The target is a bacterial TRASH domain-containing protein.

Target sequence: MITDPVCGKRINRGKAHAVVEHEGVAYSLCCPLCQAEFERNPRTYAKPALGEKARKKPDRHPYRGQ

Starting nanobody, numbered sequentially along the chain: QVKLEESGGGLVQAGRSLRLSCAASEHIENIDAMGWFRQAPGKERESVAVIRRRRPPPSYADSVKGRFTISRDNAKKTLYLQMNSLKPEDTAVYYCAAKSLDDPYSVSWGQGTQVTVSS

Modelled complex:
Amino acid sequence: MITDPVCGKRINRGKAHAVVEHEGVAYSLCCPLCQAEFERNPRTYAKPALGEKARKKPDRHPYRGQ
Amino acid sequence: QVKLEESGGGLVQAGRSLRLSCAASEHIENIDAMGWFRQAPGKERESVAVIRRRRPPPSYADSVKGRFTISRDNAKKTLYLQMNSLKPEDTAVYYCAAKSLDDPYSVSWGQGTQVTVSS
Repeated sequence: MITDPVCGKRINRGKAHAVVEHEGVAYSLCCPLCQAEFERNPRTYAKPALGEKARKKPDRHPYRGQ
Repeated sequence: QVKLEESGGGLVQAGRSLRLSCAASEHIENIDAMGWFRQAPGKERESVAVIRRRRPPPSYADSVKGRFTISRDNAKKTLYLQMNSLKPEDTAVYYCAAKSLDDPYSVSWGQGTQVTVSS
């Protein structure tokens, strides 16, 4: 289980909608709405304790927040 | 499960305005977040704006900041997108999305409403 940094919900890592990297830390987002919010304001939500050390894999989800 | 119905799309000239509406079903008591997404032909769906019940303030794609305003009327169970100073690049199908508090893995989507902006 890992915590979505935006909504605070605990999610199964394998069921995360997207994984987004910020400053070397990977964050799991439960849905496209949380993904969009995180990507637009990563400093608001990024707390390294909520993430995992990032790997150099691209996010495979087709959606991308701008 | 929340049912969403968009309206307000259409054909407009560049520089004009449109207001999109998204009516939610009577099952919205568990809605945490709502937003607008859009998909232009041949492109991936992109986020336009997201709003929650409380904090933080709404977020916007850089391409629409200052022109679009998202708002939410909880009493009417309706999400709005005010689109001012429309550009041909805003042409897309616009989708409403809502996230339930009960299921963090699923988002309900509307059928979409076409917005076409001509020069």

Every structure described here, and every gain, loss or lack of change, is computed rather than measured.

The first candidate changes P to N at position 104, in the binder's CDR3 loop, where the proline rests against target K9, I11 and C30. The substitution is predicted to be harmless but brings no gain, so the starting sequence remains the working design. Asparagine only grazes those residues, while binder D103 gains a backbone hydrogen bond to target K9, which may offset the looser packing.

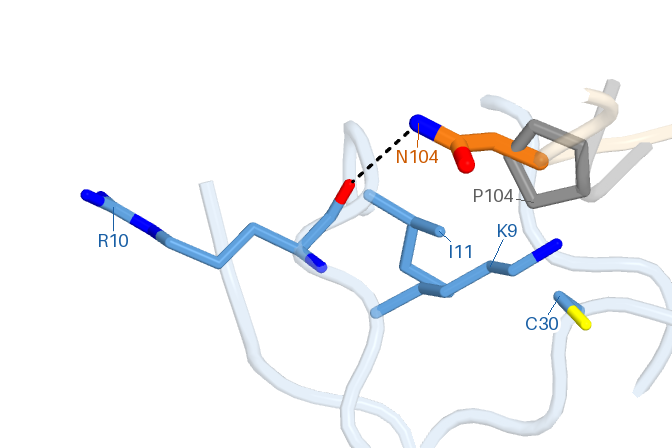
P to N at position 104, with the old side chain in gray, the new one in orange, and target K9, R10, I11 and C30 in blue. Here and below, any dashes link polar atoms that lie close in one sampled model; the text counts only contacts that most of the models share.

The next candidate combines G to Q at position 35, P to Q at 56, P to V at 104 and Y to F at 105. Binder G35 lightly touches target L33, and P56 brushes target E37 and Y45. Beside P104, binder Y105 lies against target I11 and K15 and hydrogen-bonds to the backbone of N12. The set ranks far lower and is dropped. The binder cannot be placed reliably, so there are no contacts to explain the loss.

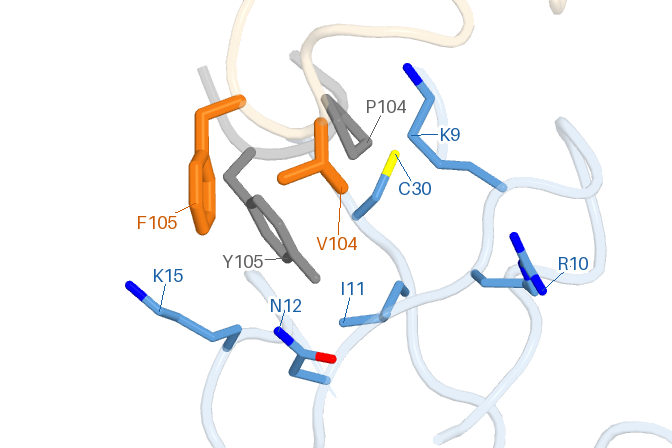
Y to F at position 105 and P to V at 104, near target K9, I11, N12, K15 and C30.

In CDR3, K to L at position 99 replaces a lysine lying against target C30 and C31. This is predicted to be tolerated, without benefit, and lysine stays. Leucine keeps the contact with C31, suggesting that the hydrocarbon part of the side chain matters more here than its charge.

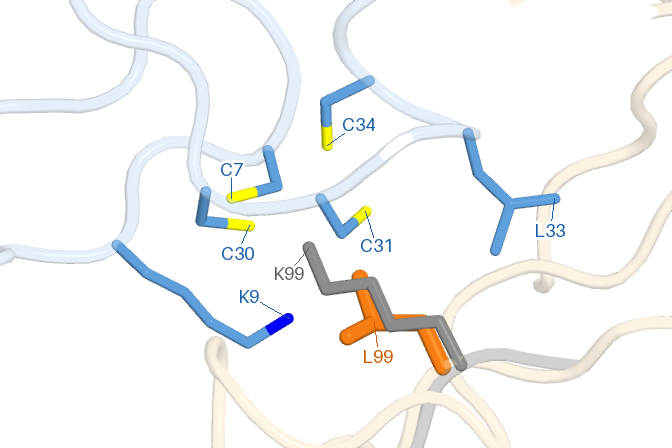
K to L at position 99, among target C7, C30, C31 and C34.

P to Y at position 56 puts an aromatic ring in CDR2, where proline just reaches target E37 and Y45. The candidate ranks about level with the working design and is not adopted. Tyrosine settles against target T44 and Y45, while binder V107 loses contact with target P32, so gain and loss may cancel.

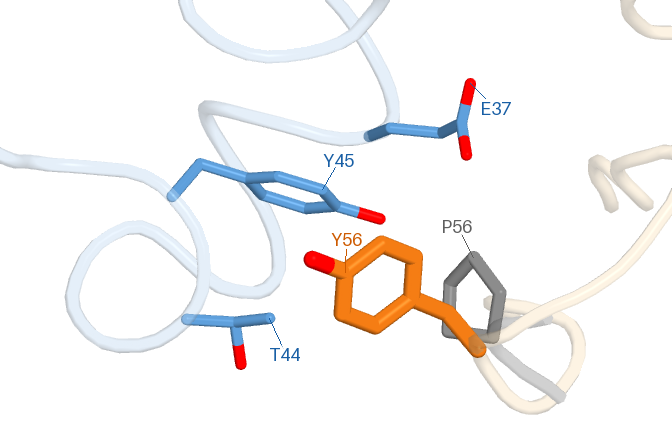
P to Y at position 56, beside target E37, T44 and Y45.

L to D at position 101 alters a CDR3 residue that makes a backbone hydrogen bond to target K9. The calculation favors it, and it enters the working design. Aspartate only skims K9, and the contacts of binder A33 with target L33 and binder V107 with target P32 disappear. These contacts do not explain the improvement.

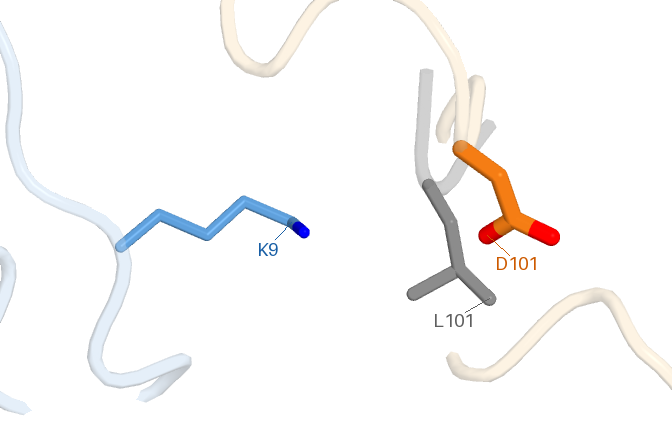
L to D at position 101, next to target K9.

G to R at position 35 comes with S to T at 59, A to T at 98 and Y to V at 105. Binder G35 and A98 both graze target L33, S59 hydrogen-bonds to target R40, and Y105 engages target I11, N12 and K15. The combination is predicted to be very damaging and is discarded. No dependable model of the complex emerges. Crowding near L33 and loss of the tyrosine are plausible causes, but neither is isolated.

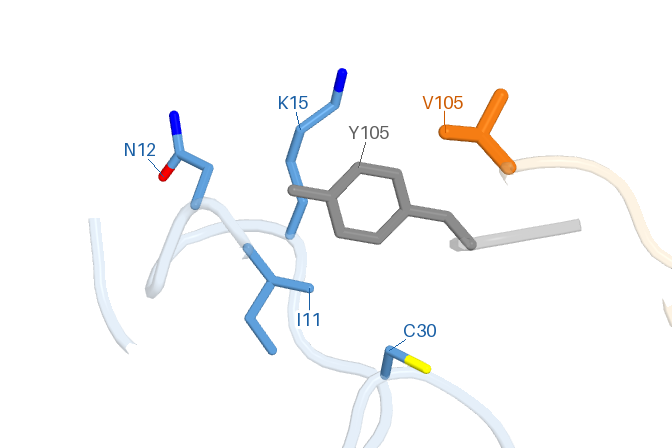
Y to V at position 105, laid onto the earlier design's pose, with target I11, N12, K15 and C30.

Another candidate makes G to D at position 35, V to T at 50, Y to R at 105 and V to T at 107. Binder G35, V50 and V107 all border target L33, with V50 also meeting target E37 and V107 target C31, while Y105 lies on target I11 and K15. It is predicted to bind more weakly and is set aside. The aspartate contacts L33, but both threonines make only faint contacts, and the arginine sits near the positive K15. Charge repulsion and poorer nonpolar packing may both contribute.

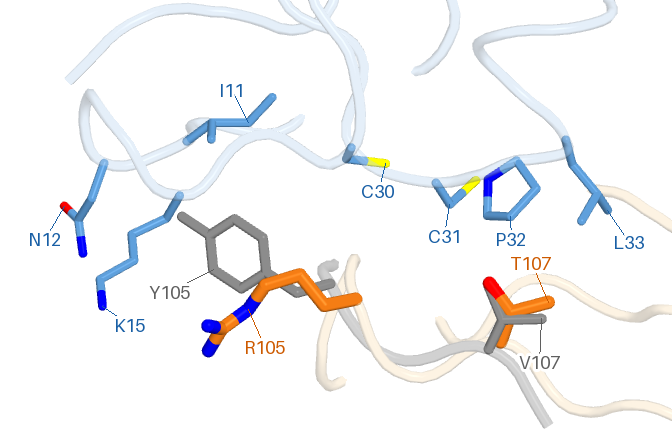
Y to R at position 105 and V to T at 107, with target I11, K15, C31, P32 and L33.

P to V at position 104 now appears alone, replacing the proline that touches target K9, I11 and C30. It is predicted to be advantageous and is carried forward. Valine keeps close contact only with K9, while binder A33 regains target L33. Releasing proline's backbone constraint while keeping a nonpolar side chain may let the binder seat better. The same substitution belonged to an earlier, poorly ranked set, which shows how a group can hide a useful member.

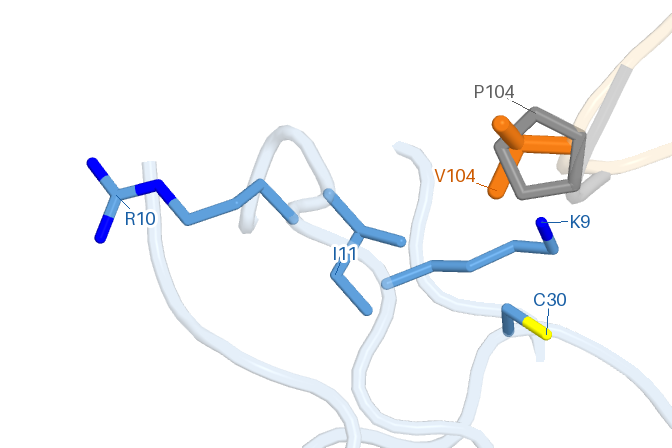
P to V at position 104, facing target K9, R10, I11 and C30.

Next come V to A at position 50, P to T at 56, V to I at 104 and Y to Q at 105. Binder V50 contacts target L33 and E37, P56 brushes target E37 and Y45, V104 meets target K9, and Y105 holds target I11, N12 and K15. The calculation strongly disfavors the set, and the working design stands. Isoleucine keeps K9, but alanine hardly reaches L33, and neither threonine nor glutamine finds a lasting partner. Lost packing at 50 and 105 is a likely cause.

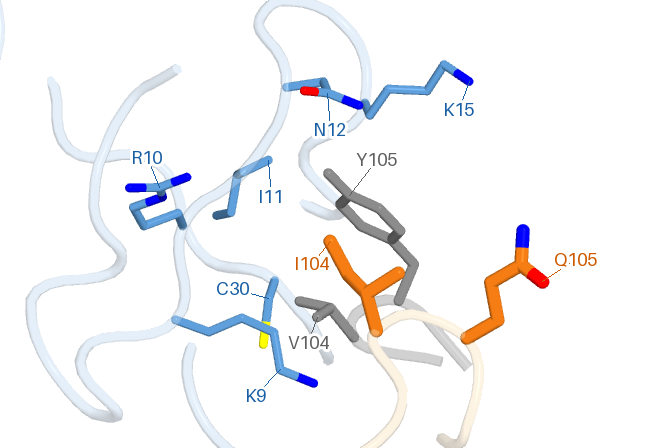
Y to Q at position 105 and V to I at 104, near target K9, I11, N12 and K15.

In CDR1, A to I at position 33 enlarges a small side chain resting on target L33. This is predicted to be helpful, and the working design takes it up. Isoleucine reaches both L33 and C34 of the target. Binder R52 also trades its salt bridge with target E37 for packing against target V6 and hydrogen bonds to the V6 backbone and target Y45. The larger side chain probably fills space along the target helix, although the arginine's new contacts may contribute.

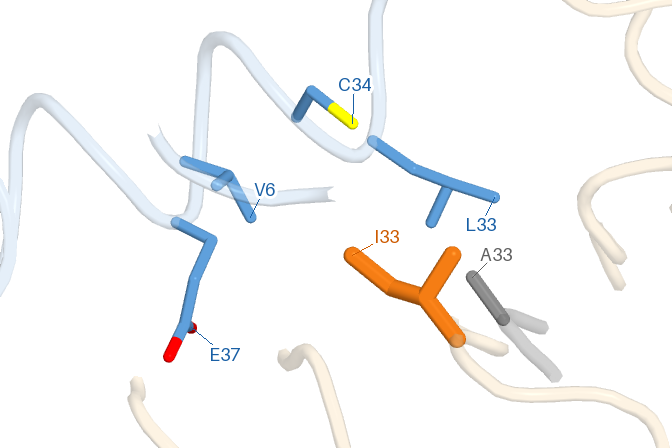
A to I at position 33, with target V6, L33, C34 and E37.

The following candidate carries I to L at position 28, R to I at 53, P to G at 56 and S to R at 100. Binder I28 and R53 have no persistent target contact, P56 now leans on target Y45, and S100 grazes target K9. It ranks higher, and all four substitutions are kept. None of the new residues touches the target consistently. Elsewhere, binder K99 and Y105 gain contact with target C30, while V50, R52 and K99 lose contacts with target E37, Y45 and C7, respectively. An indirect effect on loop shape is possible, but no single substitution can take the credit.

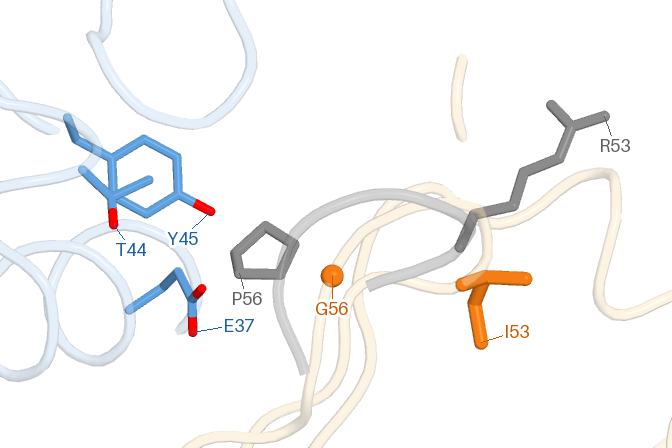
P to G at position 56 and R to I at 53, with target E37, T44 and Y45.

I to A at position 33 removes the isoleucine, which now lies against target L33 and E37. The reversal is predicted to be harmful, so isoleucine stays. Alanine touches only L33, and binder R52 leaves target V6 and resumes its salt bridge with E37. This supports the inference that bulk at 33 helps both directly and by influencing where the arginine sits.

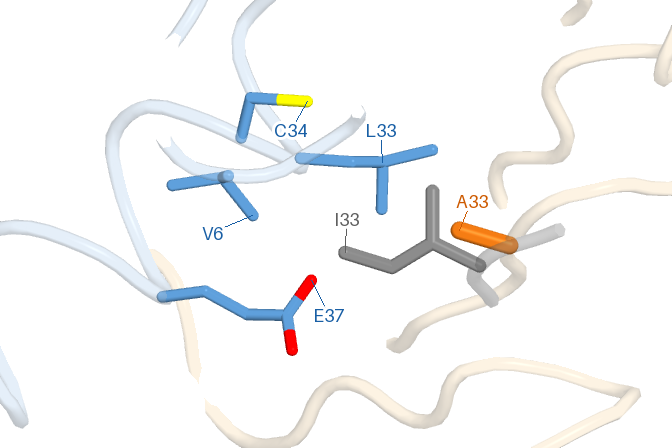
I to A at position 33, beside target V6, L33, C34 and E37.

D to L at position 101 restores the original residue, at a point when aspartate makes a backbone hydrogen bond to target K9. The ranking hardly moves, and aspartate is retained. Leucine makes the same bond. The earlier advantage of aspartate apparently depends on the surrounding sequence, which has since changed.

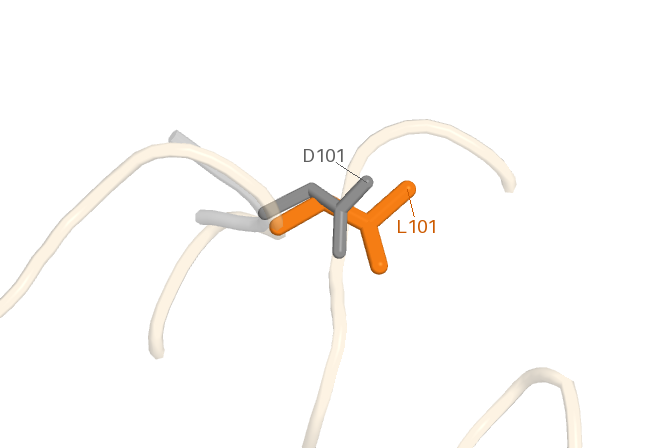
D to L at position 101, with no target residue close enough to be drawn.

D to E at position 103 lengthens an acidic CDR3 side chain in marginal contact with target K9. The calculation neither favors nor disfavors it, and the working design is unchanged. Glutamate is just as marginal, probably because this position lies at the edge of the interface.

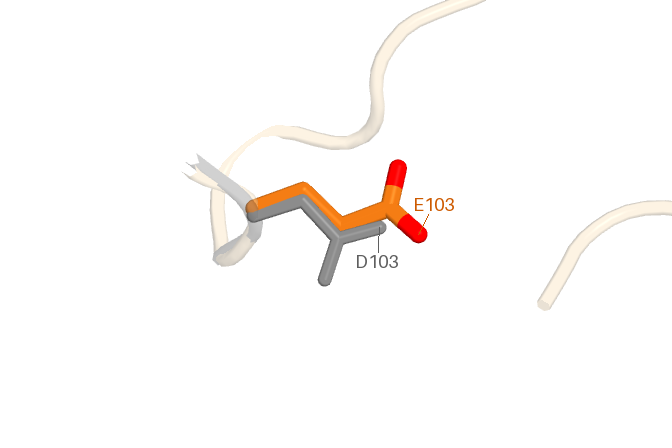
D to E at position 103, with no target residue near enough to show.

D to E at position 32 is joined by V to S at 50, V to A at 104 and Y to N at 105. Binder D32 brushes target C7, V50 meets target L33, V104 covers target K9, I11 and C30, and Y105 engages target I11, N12, K15 and C30. This candidate is predicted to bind much more weakly and is rejected. Glutamate rests on C7 and serine hydrogen-bonds to target E37 and R40, but alanine keeps only K9 and asparagine scarcely reaches K15 and C30. Binder S47 also loses its backbone bond to R40. The new polar contacts seem unable to replace the lost nonpolar packing.

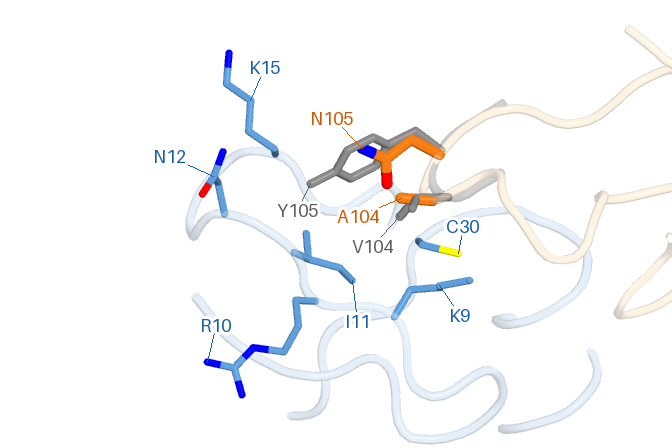
V to A at position 104 and Y to N at 105, near target K9, I11, N12, K15 and C30.

D to R at position 101 reverses the charge of the residue whose backbone bond engages target K9. It is predicted to be tolerated, with no advantage, and is not kept. Arginine preserves that bond, and binder R52 gains one to target Y45. With acidic, nonpolar and basic residues now ranking alike, charge attraction to K9 appears unimportant here.

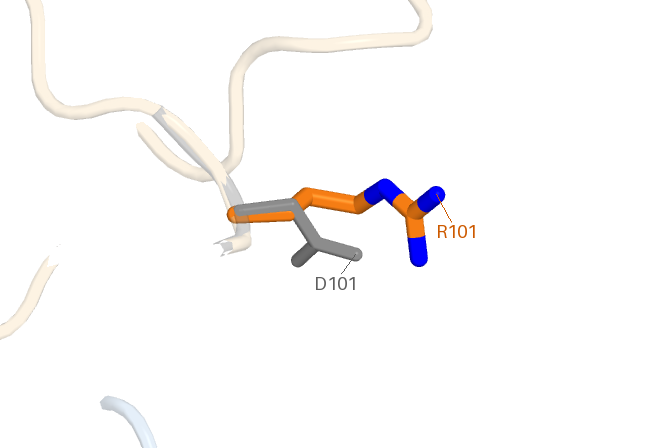
D to R at position 101, with no target residue within drawing distance.

In CDR2, R to W at position 52 replaces an arginine that lies against target V6 and E37 and hydrogen-bonds to the V6 backbone. The substitution is predicted to be very harmful, and arginine remains. Tryptophan contacts target V6 and C7 and bonds to target Y45, but gives up E37 and the backbone bond. Binder V104 also loses target K9 and C30, and binder K99 ends up near the like-charged K9. The rigid ring may shift the binder enough to disturb CDR3.

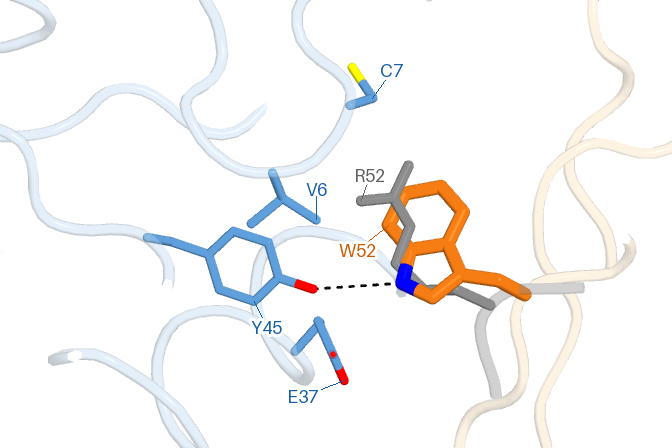
R to W at position 52, among target V6, C7, E37 and Y45.

Y to W at position 105 enlarges the ring that lies on target I11, K15 and C30, where tyrosine also hydrogen-bonds to the backbone of target N12. The candidate ranks far lower, so tyrosine is kept. Tryptophan has the same packing partners but lacks the hydrogen bond. That bond, or the closer fit of the smaller ring, probably matters a great deal.

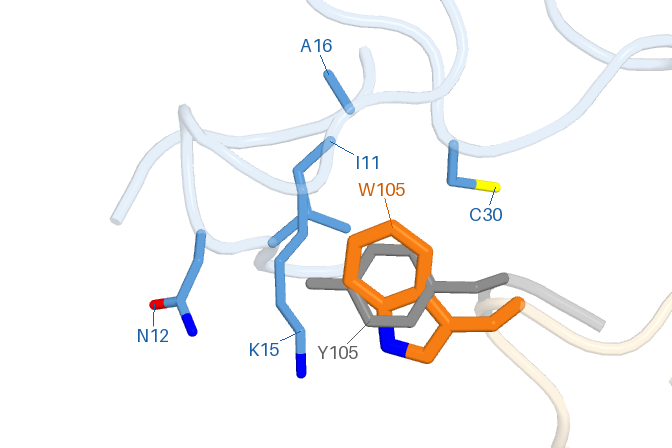
Y to W at position 105, with target I11, N12, K15, A16 and C30.

The best design overall ranks far higher than the start, and its interface is predicted with confidence. It carries I to L at position 28, A to I at 33, R to I at 53, P to G at 56, S to R at 100, L to D at 101 and P to V at 104.

Its sequence is: QVKLEESGGGLVQAGRSLRLSCAASEHLENIDIMGWFRQAPGKERESVAVIRIRRGPPSYADSVKGRFTISRDNAKKTLYLQMNSLKPEDTAVYYCAAKRDDDVYSVSWGQGTQVTVSS

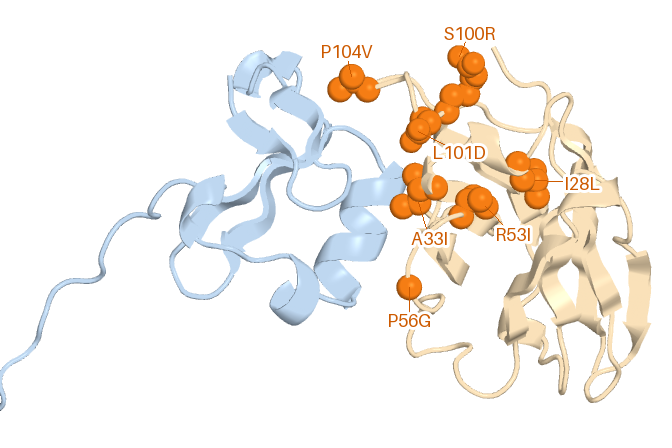
The whole final complex, with the target in pale blue, the binder in pale orange and the side chains that differ from the start as orange spheres.

The predictions favor a binder that covers the target's C31, P32 and L33 with nonpolar side chains. Binder I33, F37, V50, A97 and V107 do this, and isoleucine outranks alanine at 33 in both directions of substitution. Alongside, binder S47, S59 and Y60 supply hydrogen bonds to target E37 and R40. At binder position 52, a flexible arginine that reaches the backbone of target V6 is much preferred to tryptophan.

On the target patch formed by K9, I11, K15 and C30, the calculation favors valine at binder position 104 and tyrosine at 105, which combines ring packing with a hydrogen bond to the backbone of target N12. Binder positions 56, 99, 101 and 103 accept the single substitutions tried. The predictions argue most consistently against replacing Y105: every candidate that does so ranks lower, although only tryptophan is tested alone. They also caution against smaller or polar residues at binder position 50 and larger polar ones at 35, with less certainty, because those changes always accompany the loss of that tyrosine.